# Antibody Fv variants against a Bacillus helix-turn-helix protein

The target is a helix-turn-helix protein from an unclassified Bacillus, possibly a single domain of it.

Target sequence: MGGDAVKLTLNVEKVKEYMKFKGWDERALAEEMGVSYEQVYRVFRGLRNPGNEFIAKILKTCAGADFEQLFIFDEVLPKGNDDSNINF

Starting Fv, numbered sequentially along each chain: VH: QVQLQESGPGLVKPSETLSLTCTVSGYSLSNYGVWGWIRQPPGKGLEWIGSILSELGSSYNPSLKTRVTISVDTSKNQFSLKLSSVTAADTAVYYCARLQYYENPERGTSSWPLDIWGQGTMVTVSS VL: QSALTQPPSASGSPGQSVTISCTGTSSDVGNNNYVSWYQQHPGKAPKLMIYEVSKRPSGVPDRFSGSKSGNTASLTVSGLQAEDEADYYCSSSQGSARFVFGGGTKLTVL

Backbone model:
Amino acid sequence: MGGDAVKLTLNVEKVKEYMKFKGWDERALAEEMGVSYEQVYRVFRGLRNPGNEFIAKILKTCAGADFEQLFIFDEVLPKGNDDSNINF
Amino acid sequence: QVQLQESGPGLVKPSETLSLTCTVSGYSLSNYGVWGWIRQPPGKGLEWIGSILSELGSSYNPSLKTRVTISVDTSKNQFSLKLSSVTAADTAVYYCARLQYYENPERGTSSWPLDIWGQGTMVTVSS
Amino acid sequence: QSALTQPPSASGSPGQSVTISCTGTSSDVGNNNYVSWYQQHPGKAPKLMIYEVSKRPSGVPDRFSGSKSGNTASLTVSGLQAEDEADYYCSSSQGSARFVFGGGTKLTVL
């Protein structure tokens, strides 16, 4: 998938900081979210993009967090073009 | 060298909001850290009220959760406690404290004991 | 009511040893290594004495020691001195976002 000027991704490092605050490892996070450990494992390692259900569950599970810090707006370069005017 | 000092009114009327501030010296609250509030009714034990991870999130004692807010003001290097709808049962000494991070490498989980405490401030809820 | 059970009092003579127990659930104690102990003298703030079951912060004498067996954590104070007379609280946590305290034990040095 290419060509998006802006995309929303999970800020895994901030989620990990919140997990430390809560005393959760990845298995505990999966349990709190009601998802498989494998799903968390893959998303946190960039092996799988989080789907809408995963995002909704992580937001509900991390309701005590400043959710704007749990996400990154990334700029993705269009395939075959380079445009330096992209802003967040 | 990190020091904590509670301040605020010592007397609060029932149904009003208890509001306390902890001033931190020797450490900037714009940096990473976890800070907490604990209370102790006269002659009784310690009760954790809540904790805040600077600018990222907070967590509260379930018994108090609907009435409590902890917040940080980095410009004043202070963090605060608000406890709404107080009754006589909220009369206590209130402490602010720092939580020190300790990671267990084998588990990837951690504990944050309360390693630095303020001296405490007595708050009485009375007409 | 506390989630962690401590005896309300304990006593010993100078130079002796006293052990204070802290009993909870498997999630609070048995399967949880983040048990701490706090000392509180009258009118003073609590002081961290033991963390992670058995570790001492800098400045805490080695006559204070901690251990755990099953769902019970223990604080042992050896070589009792008059200044050890205080209230002692255990705590258990999961991260920094859930804390429970024991009800406290008043230690008297006879």
């Amino acid at each position: 998938m290419g060509g998006d000027a802006v995309k929303l991704t999970l800020n895994v490092e901030k989620v990990k900081e919140y997990m430390k605050f809560k005393g959760w490892d990845e298995r505990a996070l999966a349990e709190e979210m009601g998802v498989s450990y494998e799903q968390v494992y893959r998303v946190f390692r960039g092996l799988r993009n989080p789907g809408n259900e995963f995002i909704a569950k992580i937001l509900k599970t991390c309701a005590g967090a400043d959710f704007e810090q749990l996400f990154i707006f990334d700029e993705v370069l269009p395939k075959g073009n380079d445009d330096s005017n992209i802003n967040f | 060298q990190v020091q904590l000092q509670e301040s605020g009114p010592g007397l609060v009327k029932p149904s009003e909001t208890l509001s306390l501030t902890c001033t931190v010296s020797g450490y900037s609250l714009s940096n990473y850290g976890v800070w907490g509030w604990i209370r102790q009714p006269p002659g009784k034990g310690l009760e954790w009220i809540g904790s805040i991870l600077s600018e990222l999130g907070s967590s509260y004692n379930p018994s108090l959760k609907t009435r409590v807010t902890i917040s940080v003001d980095t410009s004043k290097n202070q963090f605060s406690l608000k406890l709404s709808s107080v009754t006589a049962a909220d009369t206590a000494v209130y402490y602010c404290a720092r939580l020190q991070y300790y990671e267990n490498p084998e588990r990837g989980t951690s504990s944050w004991p309360l390693d630095i405490w303020g001296q405490g401030t007595m708050v009485t809820v009375s007409s | 009511q506390s989630a962690l059970t401590q005896p309300p009092s304990a006593s010993g003579s100078p130079g002796q040893s006293v052990t204070i127990s802290c009993t909870g659930t498997s999630s609070d104690v048995g399967n949880n290594n983040y048990v701490s102990w706090y000392q509180q003298h009258p009118g003073k703030a609590p002081k961290l004495m033991i963390y992670e079951v058995s570790k001492r912060p800098s400045g805490v004498p080695d006559r204070f020691s901690g251990s755990k067996s099953g769902n019970t954590a223990s604080l042992t104070v050896s070589g009792l001195q008059a200044e050890d007379e205080a209230d002692y609280y255990c705590s258990s946590s999961q991260g920094s976002a859930r804390f429970v305290f024991g009800g406290g034990t008043k230690l008297t040095v006879l």

Nothing here is measured: all structures and binding effects are model predictions.

## Trial 1: heavy-chain Ser110→Asn

Ser110, in CDR-H3, hydrogen-bonds to the backbone of target Lys20. For the Ser110→Asn variant, we'd expect binding on par with the starting design's. Asparagine makes no lasting target contact, suggesting that this bond is dispensable. The starting design remains the current lead.

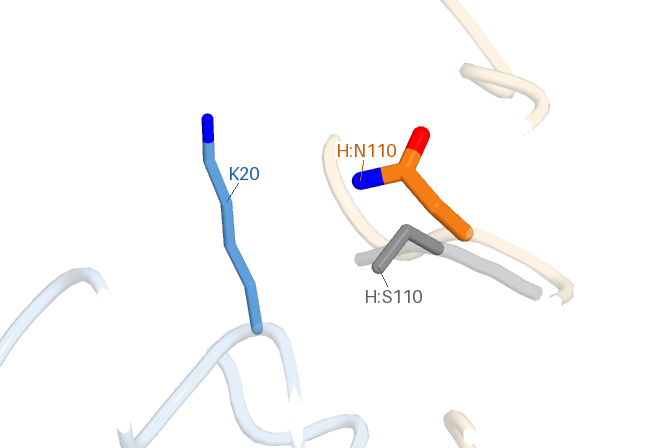
Heavy-chain Ser110→Asn near target Lys20, with the old side chain gray, the new one orange and target residues blue. Each close-up shows one of several predicted models, with close polar atoms joined by dashes; the text counts only contacts that most of the models share.

## Trial 2: heavy-chain Gly57→Asp / light-chain Ser96→Phe

Heavy-chain Gly57 grazes target Tyr18, Phe21 and Gly64 through Asp66. Light-chain Ser96 rests against target Phe21 and hydrogen-bonds to its backbone. With both changes, the predicted hold on the target loosens. The variant cannot be placed reliably and is dropped. Either larger residue could crowd the interface.

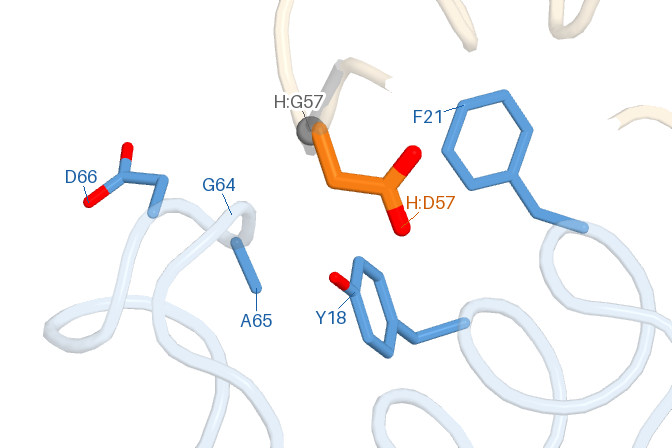
Heavy-chain Gly57→Asp, overlaid on the earlier pose, with target Tyr18, Phe21, Gly64, Ala65 and Asp66.

## Trial 3: heavy-chain Ser59→Val / Ser110→Thr

Ser59, in CDR-H2, lies against target Phe21, and Ser110 bonds to the target Lys20 backbone. The pair renders the binder neither more nor less potent in predicted binding, and is not kept. Val59 adds contact with target Lys22, but Thr110 loses the bond, heavy-chain Leu56 loses several contacts, and light-chain Arg98 comes near the like-charged Lys22. Gains and losses may cancel.

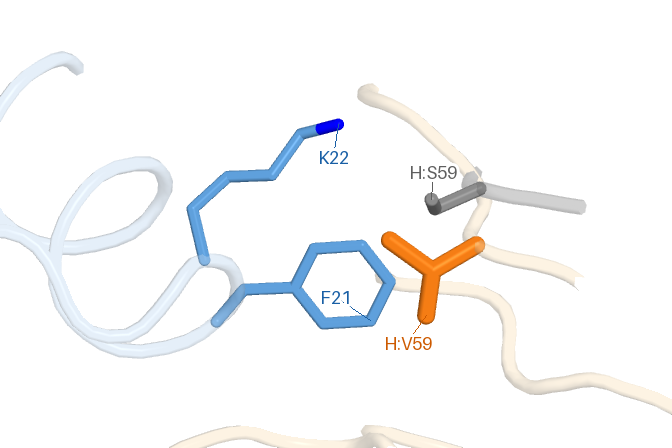
Heavy-chain Ser59→Val with target Phe21 and Lys22.

## Trial 4: heavy-chain Ile52→Tyr / Ser59→Leu

Ile52 only skims target Phe21, while Ser59 sits against it. If both changes are made, predicted binding is likely to be poorer. No dependable binding geometry emerges, so contacts cannot show which change is responsible. The current lead stands.

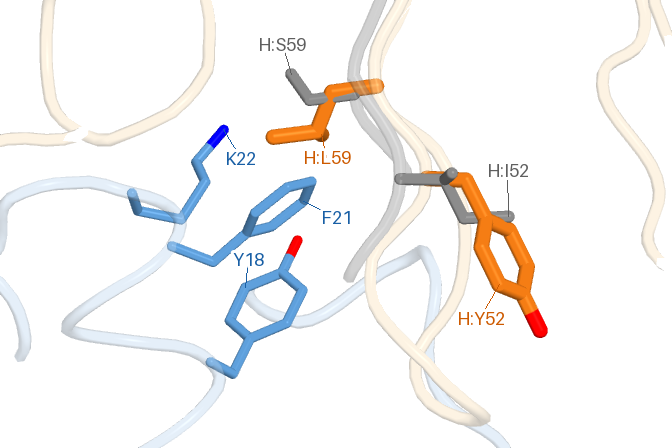
Heavy-chain Ile52→Tyr / Ser59→Leu with target Tyr18, Phe21 and Lys22.

## Trial 5: heavy-chain Ser59→Leu

Ser59 presents a small polar side chain to target Phe21. If Ser59→Leu is made alone, predicted binding goes up, and the variant becomes the current lead. Leucine contacts both Phe21 and Lys22 of the target. Its longer nonpolar side chain probably covers the ring and the lysine's aliphatic stem well enough to outweigh contacts lost at heavy-chain Leu56 and Ser58. This implicates Tyr52 in the previous trial's loss.

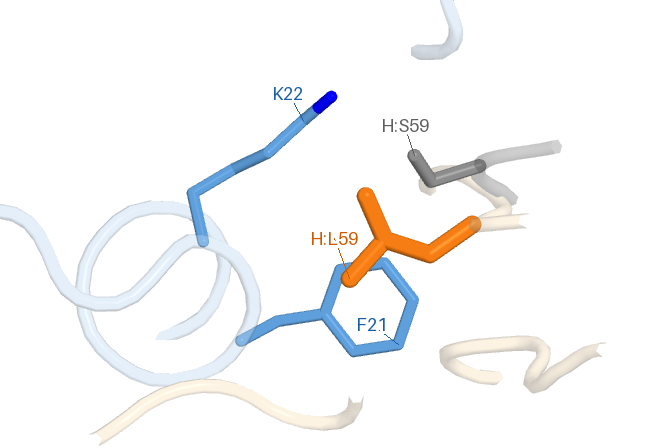
Heavy-chain Ser59→Leu with target Phe21 and Lys22.

## Trial 6: heavy-chain Ile52→Gln / Leu53→Asn

Ile52 brushes target Phe21, and Leu53 presses against it. In the model, this variant looks like a far worse binder than the current lead, and is discarded. Its placement is uncertain. Two polar amides may suit this aromatic patch poorly or unsettle CDR-H2, but their effects are not separated.

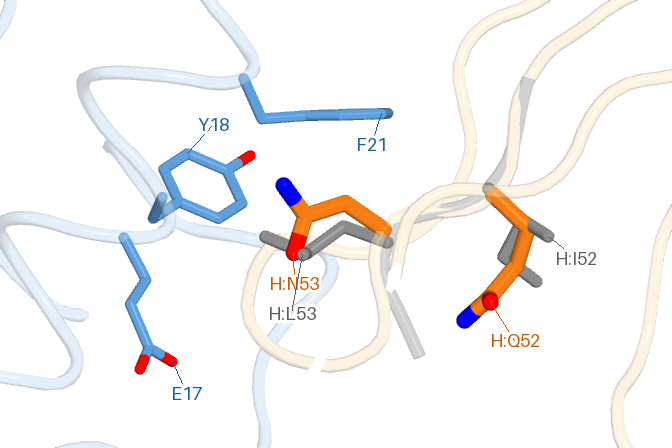
Heavy-chain Ile52→Gln / Leu53→Asn, overlaid on the earlier pose, with target Glu17, Tyr18 and Phe21.

## Trial 7: heavy-chain Leu56→Met / Ser58→Ala

Leu56 touches target Gln69 and shares a backbone hydrogen bond with target Ala65, while Ser58 grazes target Phe21. For this variant, we'd expect binding to be stronger than the current lead's, which it replaces. Met56 keeps the bond and lies against target Lys14, Tyr18 and Ala65, whereas Ala58 remains marginal. Methionine's flexible, unbranched chain may fit better here, although neither change is tested alone.

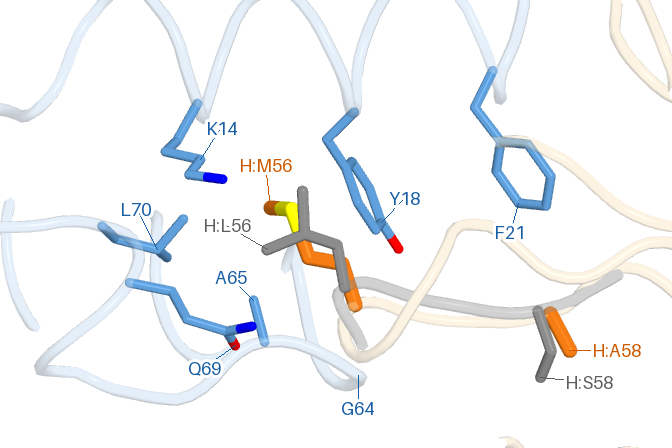
Heavy-chain Leu56→Met / Ser58→Ala with target residues including Lys14, Tyr18, Phe21, Ala65 and Gln69.

## Trial 8: heavy-chain Leu53→Gly

Leu53 now contacts both Tyr18 and Phe21 of the target. With Leu53→Gly, the modelled hold loosens, so leucine stays. Glycine scarcely reaches Phe21, and heavy-chain Ser51 also loses that ring. New contacts from heavy-chain Glu55 to target Gln69 and heavy-chain Met56 to target Glu17 apparently cannot replace the lost hydrophobic packing.

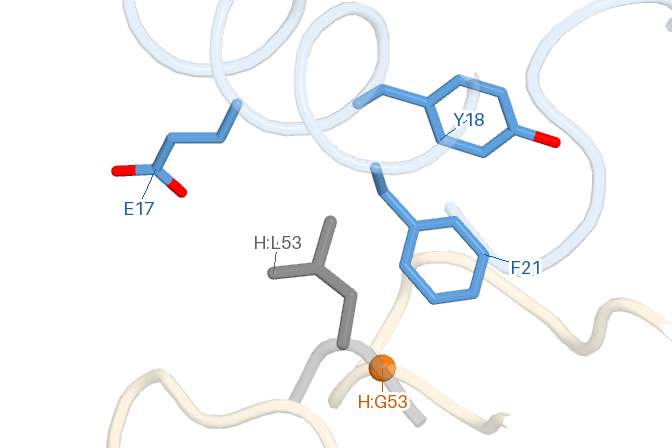
Heavy-chain Leu53→Gly with target Glu17, Tyr18 and Phe21.

## Trial 9: heavy-chain Leu59→Tyr / Trp112→Leu

Leu59 covers target Phe21 and Lys22. Trp112, in CDR-H3, lies against target Lys20 and Phe21 and hydrogen-bonds to the Lys20 backbone. The pair renders the binder far less potent in predicted binding, and is set aside. No reliable complex is obtained. Tyrosine may be too bulky and leucine lacks tryptophan's side-chain hydrogen-bond donor, so either could be responsible.

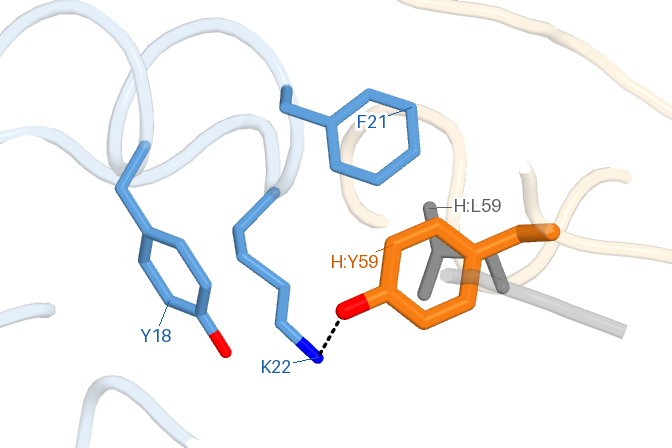
Heavy-chain Leu59→Tyr with target Tyr18, Phe21 and Lys22.

## Trial 10: heavy-chain Glu55→Asn

Glu55, in CDR-H2, makes only glancing contact with target Gly64 and Gln69. If Glu55→Asn is made, binding is predicted to be better, and this becomes the current lead. Asn55 hydrogen-bonds to Gln69. A shorter, neutral amide may suit that partner and avoid repulsion from target Asp66.

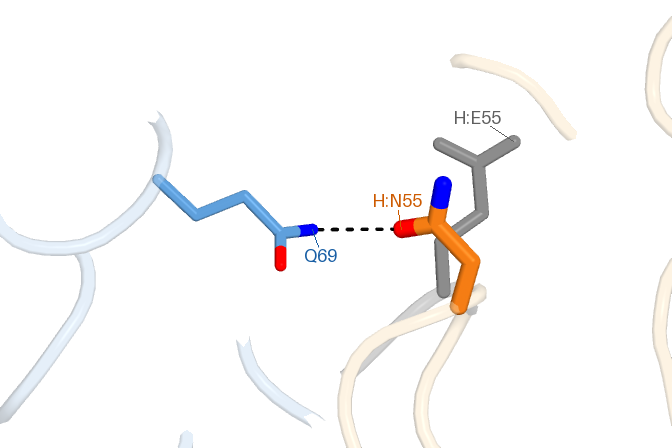
Heavy-chain Glu55→Asn with target Gln69.

## Trial 11: light-chain Asn32→Tyr

Asn32, in CDR-L1, has no persistent contact with the target. If Asn32→Tyr is made, computed binding stays about the same, and the change is not adopted. Tyrosine also makes no lasting contact, which probably explains the lack of effect.

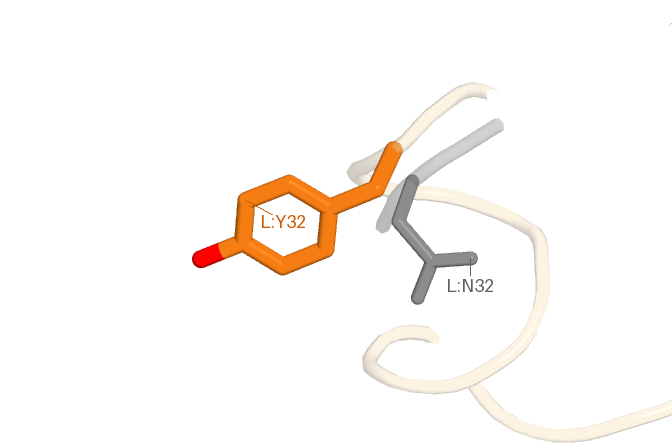
Light-chain Asn32→Tyr, with no target residue close enough to draw.

## Trial 12: heavy-chain Met56→Leu / Ala58→Ser

Met56 contacts target Tyr18 and Ala65, bonding to the latter's backbone, and Ala58 skims target Phe21. With both starting residues restored, the variant looks like a worse binder in the model, so the current lead stays. Leu56 touches target Ala65 and Gln69 but loses Tyr18 and the bond, while Ser58 remains peripheral. This supports the Met56/Ala58 pair without separating its members.

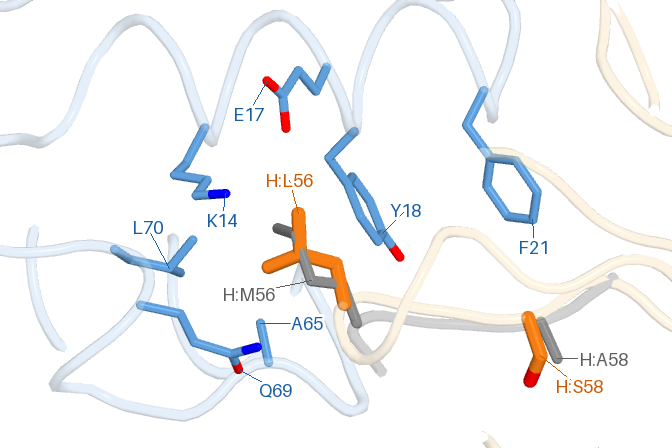
Heavy-chain Met56→Leu / Ala58→Ser with target residues including Tyr18, Phe21, Ala65 and Gln69.

## Trial 13: heavy-chain Pro113→Gly / light-chain Asn32→Tyr

Neither heavy-chain Pro113, in CDR-H3, nor light-chain Asn32 touches the target consistently. For this variant, we'd expect stronger binding than the current lead's, and both changes carry forward. Neither new residue engages the target, so contacts do not explain the gain. Tyr32 alone has little effect, which points to Gly113, alone or in combination. Glycine might let neighboring Trp112 settle more favorably.

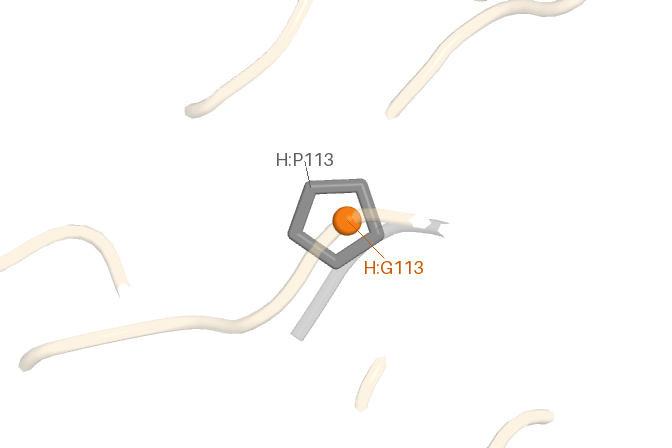
Heavy-chain Pro113→Gly, with no target residue close enough to draw.

## Trial 14: heavy-chain Leu53→Phe / Asn55→His

Leu53 rests against target Tyr18 and Phe21, while Asn55 now only brushes target Gly64 and Gln69. With both changes, the predicted hold loosens greatly, and the variant is rejected. It has no trustworthy placement. Either added ring might overcrowd the CDR-H2 contact surface.

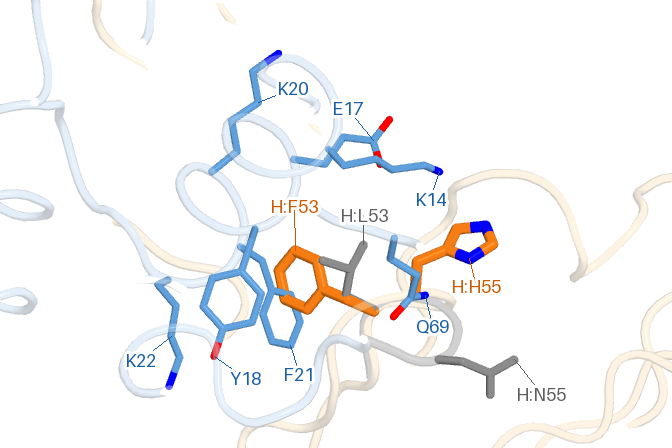
Heavy-chain Leu53→Phe / Asn55→His, overlaid on the earlier pose, with target residues including Tyr18, Phe21 and Gln69.

## Trial 15: heavy-chain Met56→Tyr / light-chain Arg98→Leu

Heavy-chain Met56 contacts target Lys14, Tyr18 and Ala65, with a backbone bond to Ala65. Light-chain Arg98 has no stable target contact. The pair renders the binder less potent in predicted binding, and is not retained. Tyr56 touches the same residues plus target Gln69, but its backbone bond moves to target Gly64. Leu98 stays uninvolved. The rigid ring may displace the loop, though an indirect effect of Leu98 is also possible.

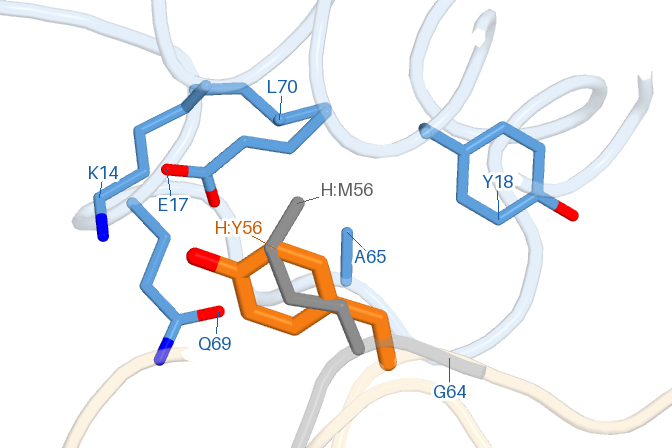
Heavy-chain Met56→Tyr with target residues including Lys14, Tyr18, Gly64, Ala65 and Gln69.

## Trial 16: heavy-chain Leu59→Pro / Glu103→Ala

Leu59 lies across target Phe21 and Lys22, and Glu103, in CDR-H3, grazes target Lys20. If both changes are made, binding is predicted to be far poorer, leaving the current lead in place. The variant cannot be positioned with confidence. Proline may distort the backbone and sacrifice packing, while alanine removes a possible attraction to Lys20.

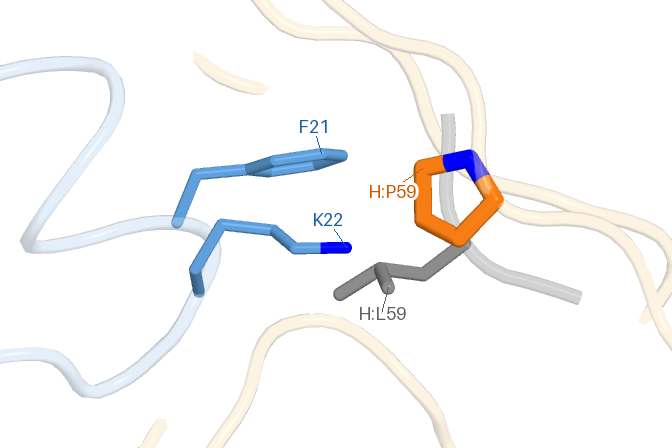
Heavy-chain Leu59→Pro with target Phe21 and Lys22.

## Trial 17: heavy-chain Gly57→Pro

Gly57 lightly touches target Phe21 and Gly64. If Gly57→Pro is made, predicted binding goes down, so glycine is kept. Proline contacts target Ala63, but heavy-chain Met56 loses its backbone bond to target Ala65. The loop probably needs a conformation that glycine adopts more easily than residues with side chains.

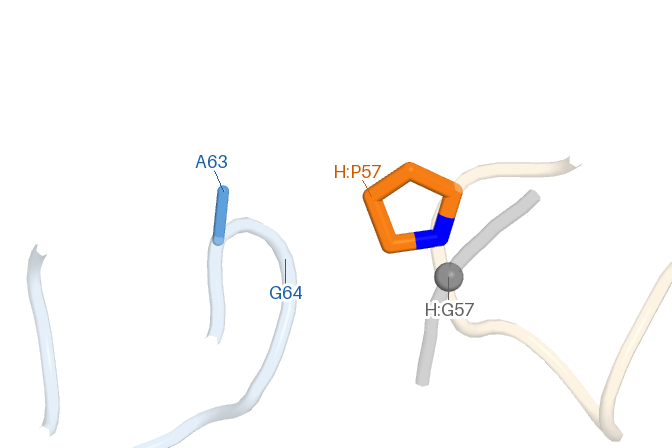
Heavy-chain Gly57→Pro with target Ala63 and Gly64.

## Trial 18: heavy-chain Tyr101→Phe

Tyr101, in CDR-H3, leans against target Lys20. In the model, the Tyr101→Phe variant looks like neither a better nor a worse binder than the current lead, which is retained. Phenylalanine preserves the contact, suggesting that the hydroxyl adds little.

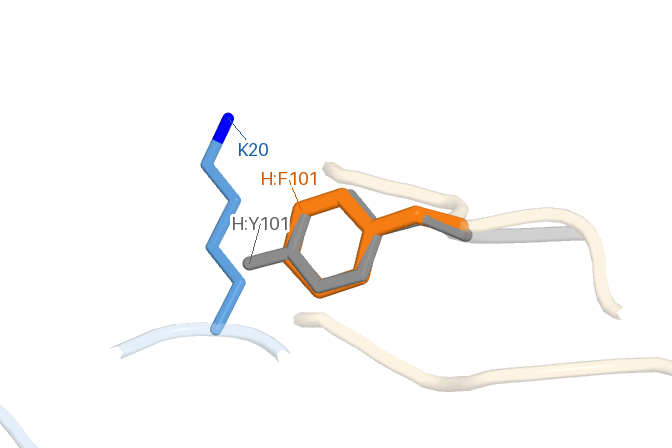
Heavy-chain Tyr101→Phe with target Lys20.

## Final design

The best design, from trial 13, carries heavy-chain Glu55→Asn / Leu56→Met / Ser58→Ala / Ser59→Leu / Pro113→Gly and light-chain Asn32→Tyr. It is predicted to bind far better than the starting design, with moderate confidence in the modelled interface.

Final sequence: VH: QVQLQESGPGLVKPSETLSLTCTVSGYSLSNYGVWGWIRQPPGKGLEWIGSILSNMGALYNPSLKTRVTISVDTSKNQFSLKLSSVTAADTAVYYCARLQYYENPERGTSSWGLDIWGQGTMVTVSS VL: QSALTQPPSASGSPGQSVTISCTGTSSDVGNYNYVSWYQQHPGKAPKLMIYEVSKRPSGVPDRFSGSKSGNTASLTVSGLQAEDEADYYCSSSQGSARFVFGGGTKLTVL

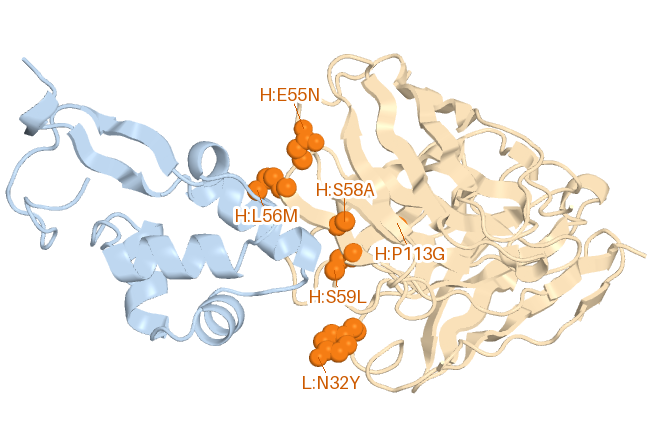
The final complex, with the target pale blue, the binder pale orange and side chains that differ from the start as orange spheres.

## What the target wants from a binder

The predictions favor nonpolar coverage of target Phe21 and its helical neighbors Tyr18 and Lys22, chiefly by leucines at heavy-chain 53 and 59. Heavy-chain Val34 and Ser51 and light-chain Ser96 and Ala97 complete this patch, with Ala97 bonding to the Phe21 backbone. Target Lys20 is met by heavy-chain Trp112 and a ring at heavy-chain 101, either tyrosine or phenylalanine.

Toward target Lys14, Tyr18 and Ala65, the predictions favor flexible heavy-chain Met56, paired with Ala58 and followed by Gly57 to preserve the backbone bond to Ala65. Neutral asparagine is preferred to glutamate at heavy-chain 55, although its bond to target Gln69 does not persist. Heavy-chain Gly113 with light-chain Tyr32 appears to help indirectly.

The predictions disfavor removing the heavy-chain 53 side chain or placing proline at 57. Variants with new aromatic rings in CDR-H2, polar residues at 52 and 53, or proline at 59 also fare worse, though each involves paired changes. Extra contacts alone do not ensure better predicted binding: side chains that fit around Phe21 without disturbing the loop appear to matter more.